The target is a DUF4314 domain-containing protein from Bacillota.

Target sequence: MLYHKDFVERMRNQYPPGTRVEVVSLCNEEEHLKPGMKGTVVGVDDQPALLVNWDNGSSLSLLIGKDHFRVVPQQEESGMTMN

Starting binder: SSEDEKVAKALIQFLKRKLAKKEEQGEEKLTDEEVDEVMDAFFKWQSSGGYNKEIEELFFELLQ

Here is the predicted structure of the unmutated complex.
């Protein structure tokens, strides 16, 4: 559900494909997606939701305004990729 | 942290002022400029990992 006609377009500009994100908190319990998990944005849909390929193989979406995430800078990724 | 709490309080005050203005005008939509300001604040908050129930509800009310 769109809040404003331009919201999804602005969201796409804010979170372009390739943006790294980390789960902060989920509105609903999810078996395969926990706080702290990271993924890569692949797009945005009109719910609105952030479409993510999670590093664990999941493709569950984040509902904007309901699920909470942060953008992970590439510098922070160094610790994760060195394992 | 205390810095995160100060940011949240300032954001709450900002959003409440916008909501009060909207309600004063008989629940008309915000102007395009005001929508831009609120959306910029939302995405900055969201991208930082913001998690505050009151802030969520204020954004939801303002961006409908």
């Amino acid at each position: 559900m769109l809040y404003h006609k331009d919201f999804v377009e602005r969201m796409r500009n804010q979170y372009p494909p390739g943006t790294r994100v980390e789960v902060v908190s989920l509105c609903n319990e999810e078996e395969h997606l926990k706080p702290g998990m990271k993924g890569t944005v692949v797009g945005v849909d009109d719910q609105p939701a952030l479409l993510v390929n999670w590093d664990n193989g999941s493709s569950l979406s984040l509902l904007i305004g309901k699920d909470h995430f942060r953008v992970v800078p590439q510098q922070e990724e160094s610790g994760m990729t060195m394992n | 942290s205390s810095e995160d709490e100060k940011v949240a309080k300032a954001l709450i005050q900002f959003l409440k002022r916008k909501l009060a203005k909207k309600e004063e005008q008989g629940e008309e939509k915000l102007t395009d400029e005001e929508v831009d300001e609120v959306m910029d604040a939302f995405f900055k908050w969201q991208s930082s990992g913001g998690y505050n129930k009151e802030i969520e509800e204020l954004f939801f009310e303002l961006l409908q």

All structures and binding outcomes here are computed predictions, not measurements.

Q: Binder Phe42, in helix 2, rests against target Phe7 and Ile64. How does F42M change predicted affinity?

A: It probably lowers it sharply, so the starting design remains the incumbent, the best so far. No reliable pose emerges. Flexible methionine may brace this hydrophobic patch less well than a rigid ring.

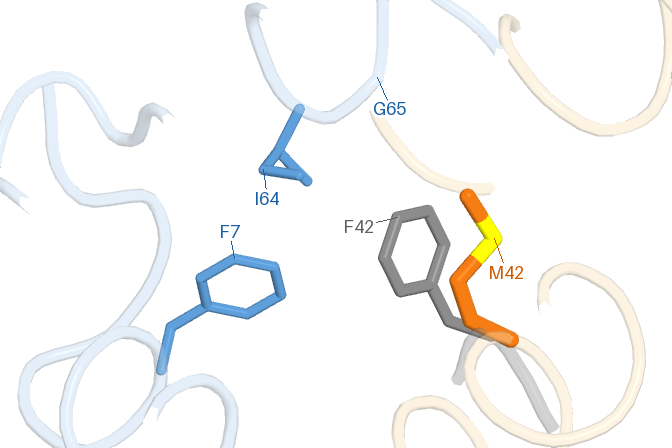
F42M overlaid on the starting pose near target Phe7, Ile64 and Gly65, with the old side chain gray, the new orange and target residues blue. In every panel, a dashed line is a polar contact in that particular model; the text follows the consensus of the predictions, so the two can differ.

Q: Binder Ser47 (helix 2) hydrogen-bonds to target Tyr15 and Val71, and binder Glu56 (helix 3) to target His68. Could you check whether S47A with E56Q gives the target a stronger predicted partner?

A: Yes, and this variant becomes the incumbent. The pose shifts: Ala47 only grazes the target, while binder Gln46 takes over the Tyr15 bond and contacts Val71. Gln56 stays against His68 and bonds to the target's Asp67 backbone. A neutral amide may suit that acidic neighborhood, though neither substitution is tested alone.

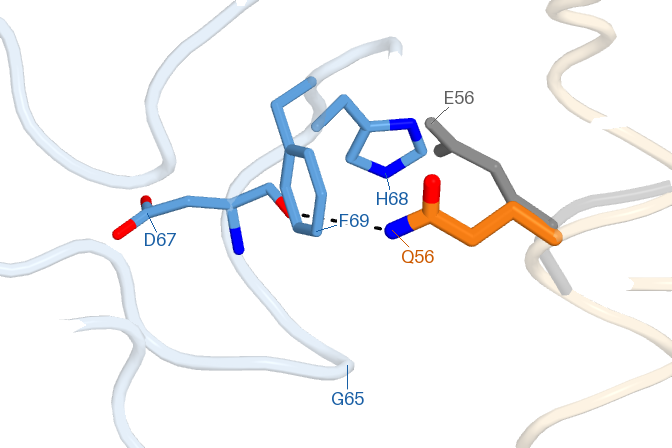
E56Q near target Gly65, Asp67, His68 and Phe69, overlaid in the new pose.

Q: In the binder's loops, Glu28 has no steady contact, while Tyr51 lies against target Val24, His68 and Arg70 and hydrogen-bonds to His68. Tell me whether E28K with Y51D leaves modelled binding better or worse.

A: Worse, so the incumbent stays. Lys28 makes no lasting contact, Asp51 merely brushes His68, and the pose shifts, parting binder Gln46 from target Tyr15 and Val71. Losing the broad tyrosine ring is the likelier cause.

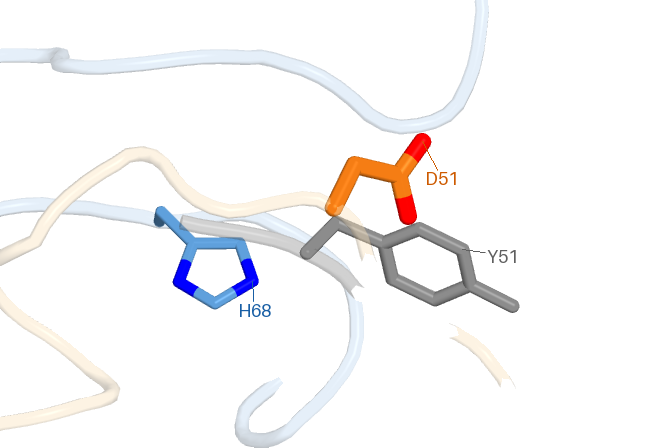
Y51D near target His68, overlaid in the new pose.

Q: Binder Gln13 and Lys18, in helix 1, have no steady target contact. What do Q13E and K18I together do to predicted affinity?

A: They probably raise it, and both are carried forward. Neither new residue engages the target, although binder Gln64 now meets target Phe7. The contacts do not clearly explain the gain.

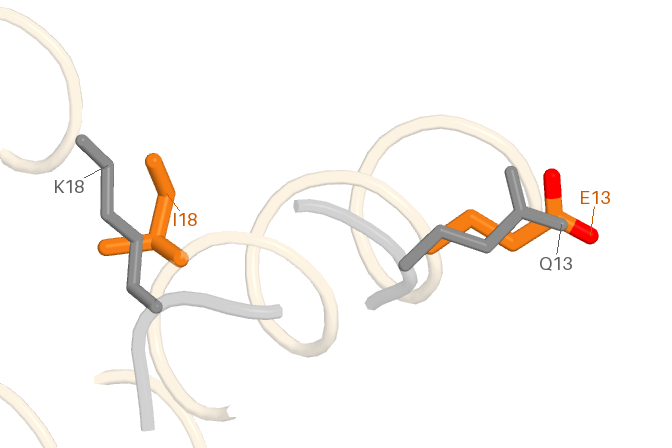
Q13E and K18I, with no target residue close enough to draw.

Q: Binder Leu30, in a loop, grazes target Met1, and binder Lys53, in helix 3, grazes target His68. Does L30I with K53E make a stronger predicted partner than the incumbent?

A: No, a weaker one, and it is dropped. Both positions remain peripheral, but binder Gly49 loses its backbone bond to target Arg70, and helix 2 trades contacts with target Met11 and Tyr15 for others. The harm may be indirect.

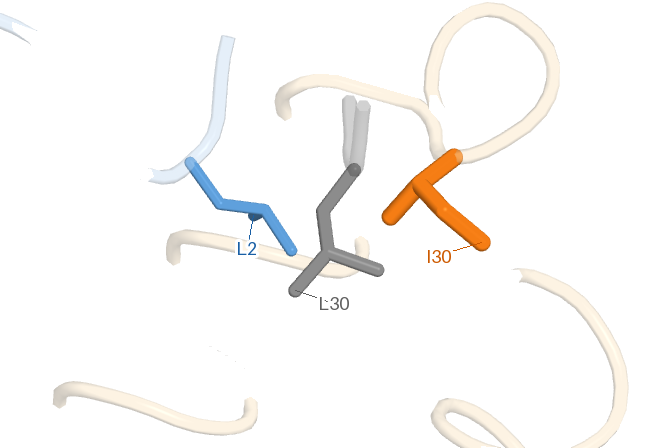
L30I near target Leu2.

Q: Binder Lys22, in helix 1, only skims target Met1. Is binding predicted to be better or worse with K22L?

A: Better, and this variant is the new incumbent. Leu22 has no steady target contact, so the interface offers no explanation. Leucine may help the binder's own helix hold its shape.

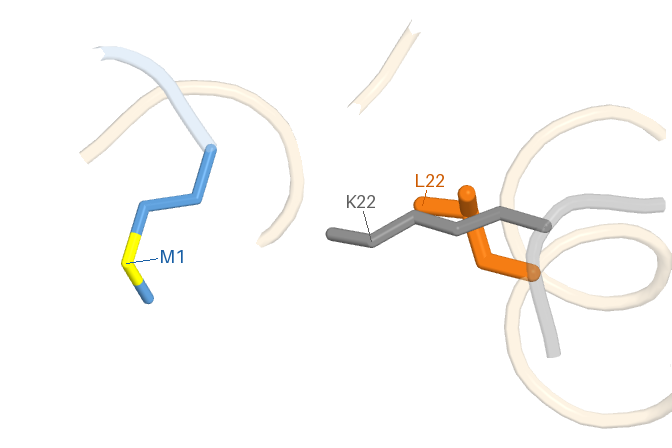
K22L near target Met1.

Q: Binder Met39, in helix 2, lies across target Arg10 and Met11, and binder Tyr51 covers target Val24, His68 and Arg70. How does M39H with Y51D change expected affinity?

A: It probably lowers it greatly, and the incumbent stands. His39 meets target Asp6, Phe7 and Arg10, while Asp51 loses touch. In the shifted pose, binder Asp40 replaces Asp36 in a salt bridge with Arg10. Polar histidine may suit Met11 poorly, compounding the missing tyrosine.

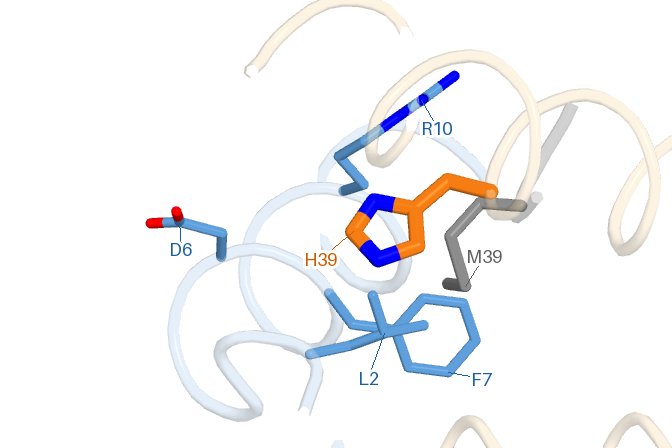
M39H near target Leu2, Asp6, Phe7 and Arg10, overlaid in the new pose.

Q: Binder Tyr51 hydrogen-bonds to target His68, and binder Phe59, in helix 3, presses on target Met11. Could you check whether Y51L with F59L yields a stronger predicted partner?

A: No, a far weaker one, which is set aside. The binder adopts a different pose, with neither leucine in steady contact. Hydrophobicity alone apparently cannot replace the reach of these rings, though their separate contributions are unknown.

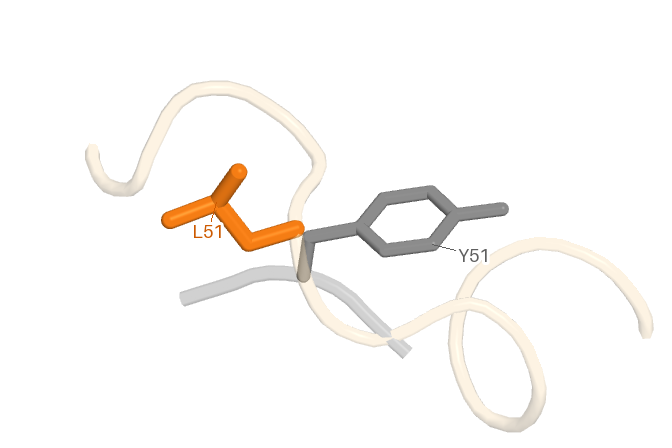
Y51L overlaid in the new pose, with no target residue close enough to draw.

Q: Binder Phe43, in helix 2, sits against target Met11 and Gln14. Tell me whether F43M leaves modelled binding better or worse.

A: Far worse, so Phe43 stays. Met43 reaches the same residues, yet the pose shifts and binder Gln46 leaves target Tyr15 and Val71. The ring's shape probably helps set how helix 2 lies.

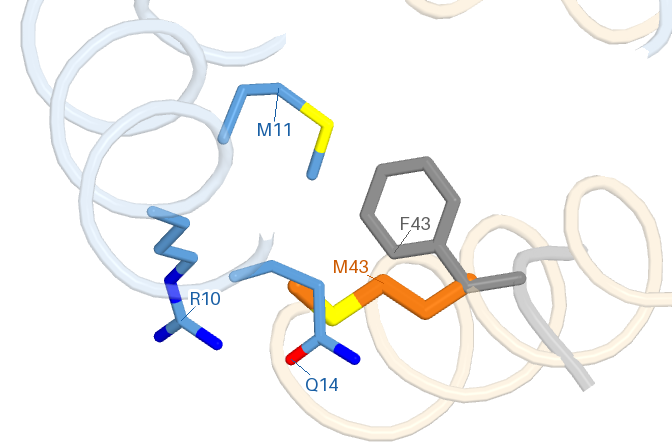
F43M near target Arg10, Met11 and Gln14, overlaid in the new pose.

Q: Binder Leu63, ending helix 3, contacts target Phe7 and forms a backbone hydrogen bond with target Leu2. How does L63R change predicted affinity?

A: It probably lowers it steeply, and the incumbent holds. Arg63 still reaches Phe7, but the backbone bonds to target Met1, Leu2 and Asp67 disappear. A long, charged side chain seems ill suited to this nonpolar corner.

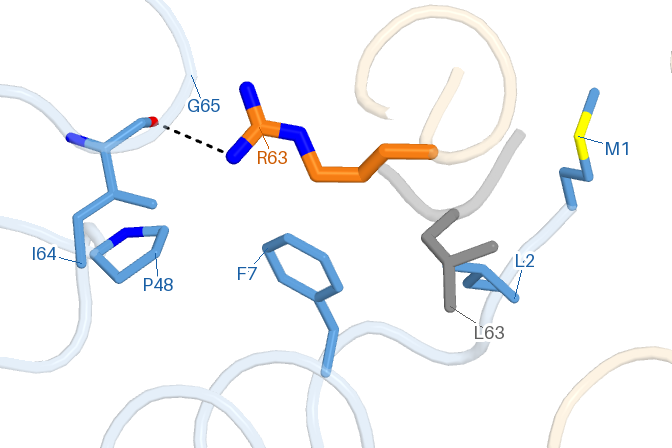
L63R near target Met1, Leu2, Phe7, Pro48, Ile64 and Gly65.

Q: Binder Lys29, in a loop, leans on target Tyr3. Would K29R give the target a stronger predicted partner?

A: No, a roughly equivalent one, so Lys29 remains. Arg29 keeps the contact and adds a hydrogen bond to Tyr3. At the interface's edge, that bond may do little more than replace one to water.

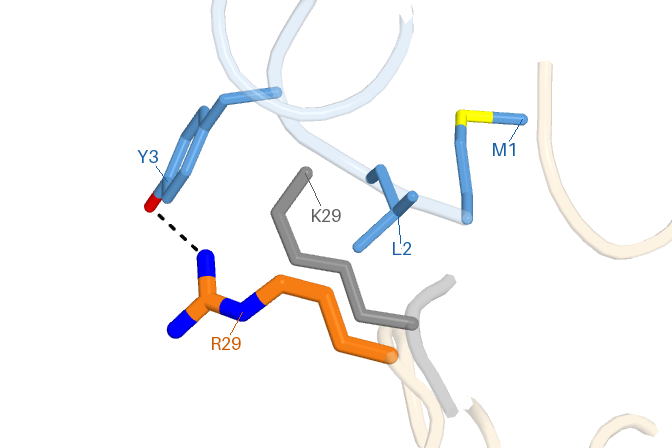
K29R near target Met1, Leu2 and Tyr3.

Q: Binder Met39 touches target Arg10 and Met11, while binder Gln56 contacts target His68 and bonds to the Asp67 backbone. Is modelled binding better or worse after M39F with Q56S?

A: Much worse, and neither is kept. Phe39 adds contact with target Phe7, but Ser56 hardly reaches His68 and misses Asp67. The backbone bonds to target Met1 and Leu2 also vanish. Serine may be too short, phenylalanine too bulky, or both.

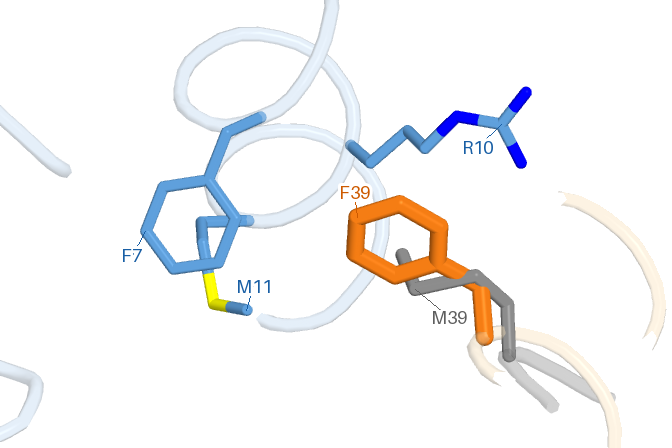
M39F near target Phe7, Arg10 and Met11.

Q: Binder Asp36 (helix 2) forms a salt bridge with target Arg10, and binder Leu62 (helix 3) pairs backbones with target Met1. What do D36N and L62M do to expected affinity?

A: They probably reduce it greatly, leaving the incumbent in place. Asn36 offers Arg10 only a neutral hydrogen bond, Met62 loses the backbone pairing, and the pose shifts. Either loss could be responsible.

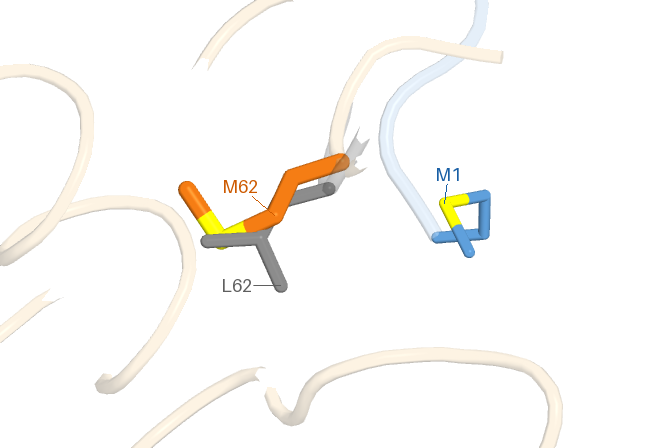
L62M near target Met1, overlaid in the new pose.

Q: Binder Leu62 meets target Met1 through its backbone. Could you check whether L62A makes a stronger predicted partner?

A: No, a much weaker one, so Leu62 stays. Ala62 has no lasting contact, and the shifted pose separates binder Gln46 from target Tyr15 and Val71. Since methionine also loses the backbone bond, leucine's particular shape may position the end of helix 3.

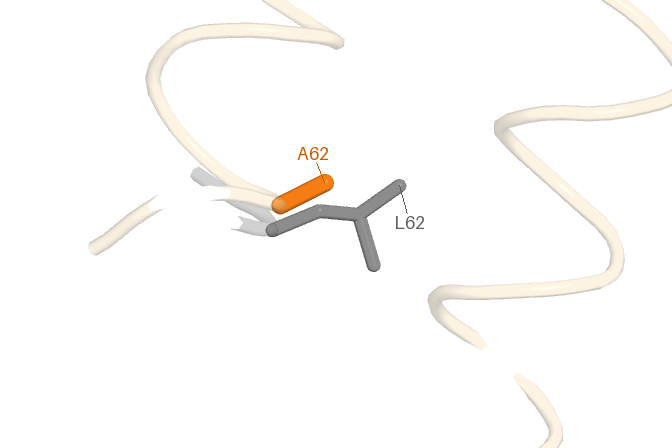
L62A overlaid in the new pose, with no target residue close enough to draw.

Q: Binder Asp36 pairs with target Arg10, and binder Leu63 engages target Leu2 and Phe7. Tell me whether D36E with L63T leaves predicted binding better or worse.

A: Far worse, and both are discarded. Glu36 preserves the salt bridge, but the pose shifts and Thr63 gives up Leu2 and Phe7 for target Pro48. Threonine is the likelier cause: like arginine, it brings polarity to a nonpolar site.

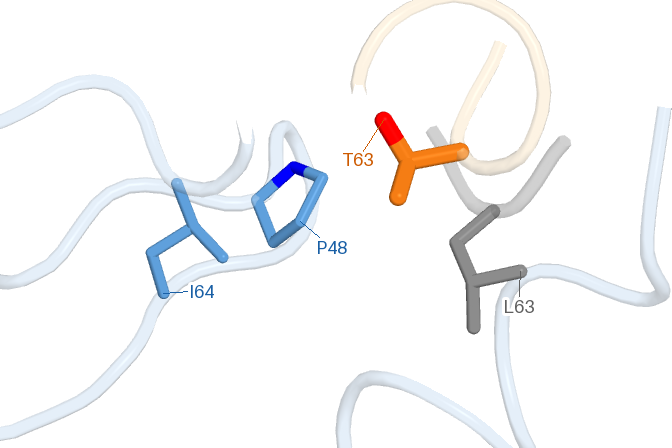
L63T near target Pro48 and Ile64, overlaid in the new pose.

Q: Binder Asp36 pairs with target Arg10, and binder Gly49, in a loop, makes a backbone hydrogen bond to target Arg70. How does D36E with G49E change predicted affinity?

A: It probably lowers it sharply, and the incumbent stays. The salt bridge survives, but Glu49 trades the Arg70 bond for contact with target Val24 as the pose shifts. The loop may need glycine's backbone freedom, though D36E could contribute.

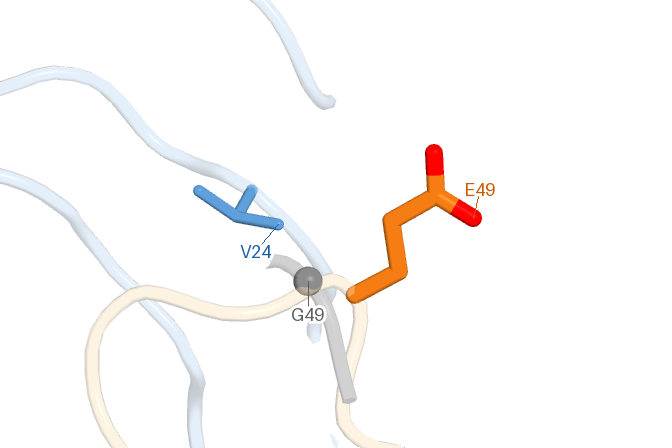
G49E near target Val24, overlaid in the new pose.

The best design carries Q13E, K18I, K22L, S47A and E56Q, and is predicted to bind far better than the start.

Final binder: SSEDEKVAKALIEFLKRILAKLEEQGEEKLTDEEVDEVMDAFFKWQASGGYNKEIQELFFELLQ

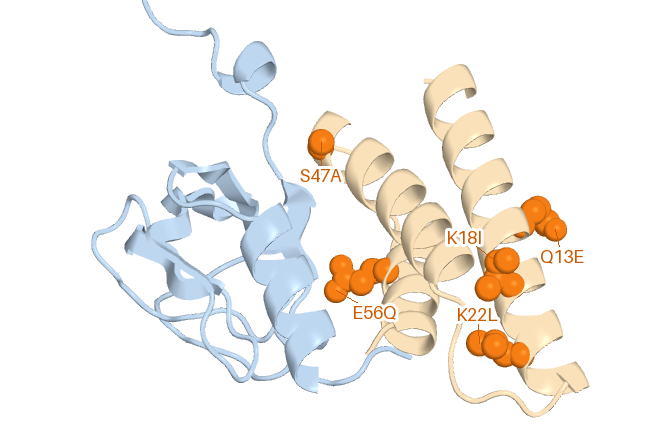
The final complex, with the target pale blue, the binder pale orange and side chains changed from the start as orange spheres.

The predictions favor hydrophobic coverage of target Phe7 and Met11, supplied by binder Met39, Phe43, Phe59, Phe60 and Leu63. They also favor Phe42, although it no longer contacts the target steadily, and leucines at 62 and 63, whose backbones pair with target Met1 and Leu2.

Around that core, the favored design offers Asp36 to target Arg10, glutamines at 46 and 56 to target Tyr15 and the Asp67 backbone, Gly49 to target Arg70, and Tyr51 to target Val24, His68 and Arg70. Several of these preferences rest on paired substitutions or on contacts alone.

The predictions argue against replacing the aromatic rings, shortening residue 56, giving residue 49 a side chain or making residue 63 polar. They allow lysine or arginine at 29, and suggest that helix 1 can improve binding without steady contact of its own.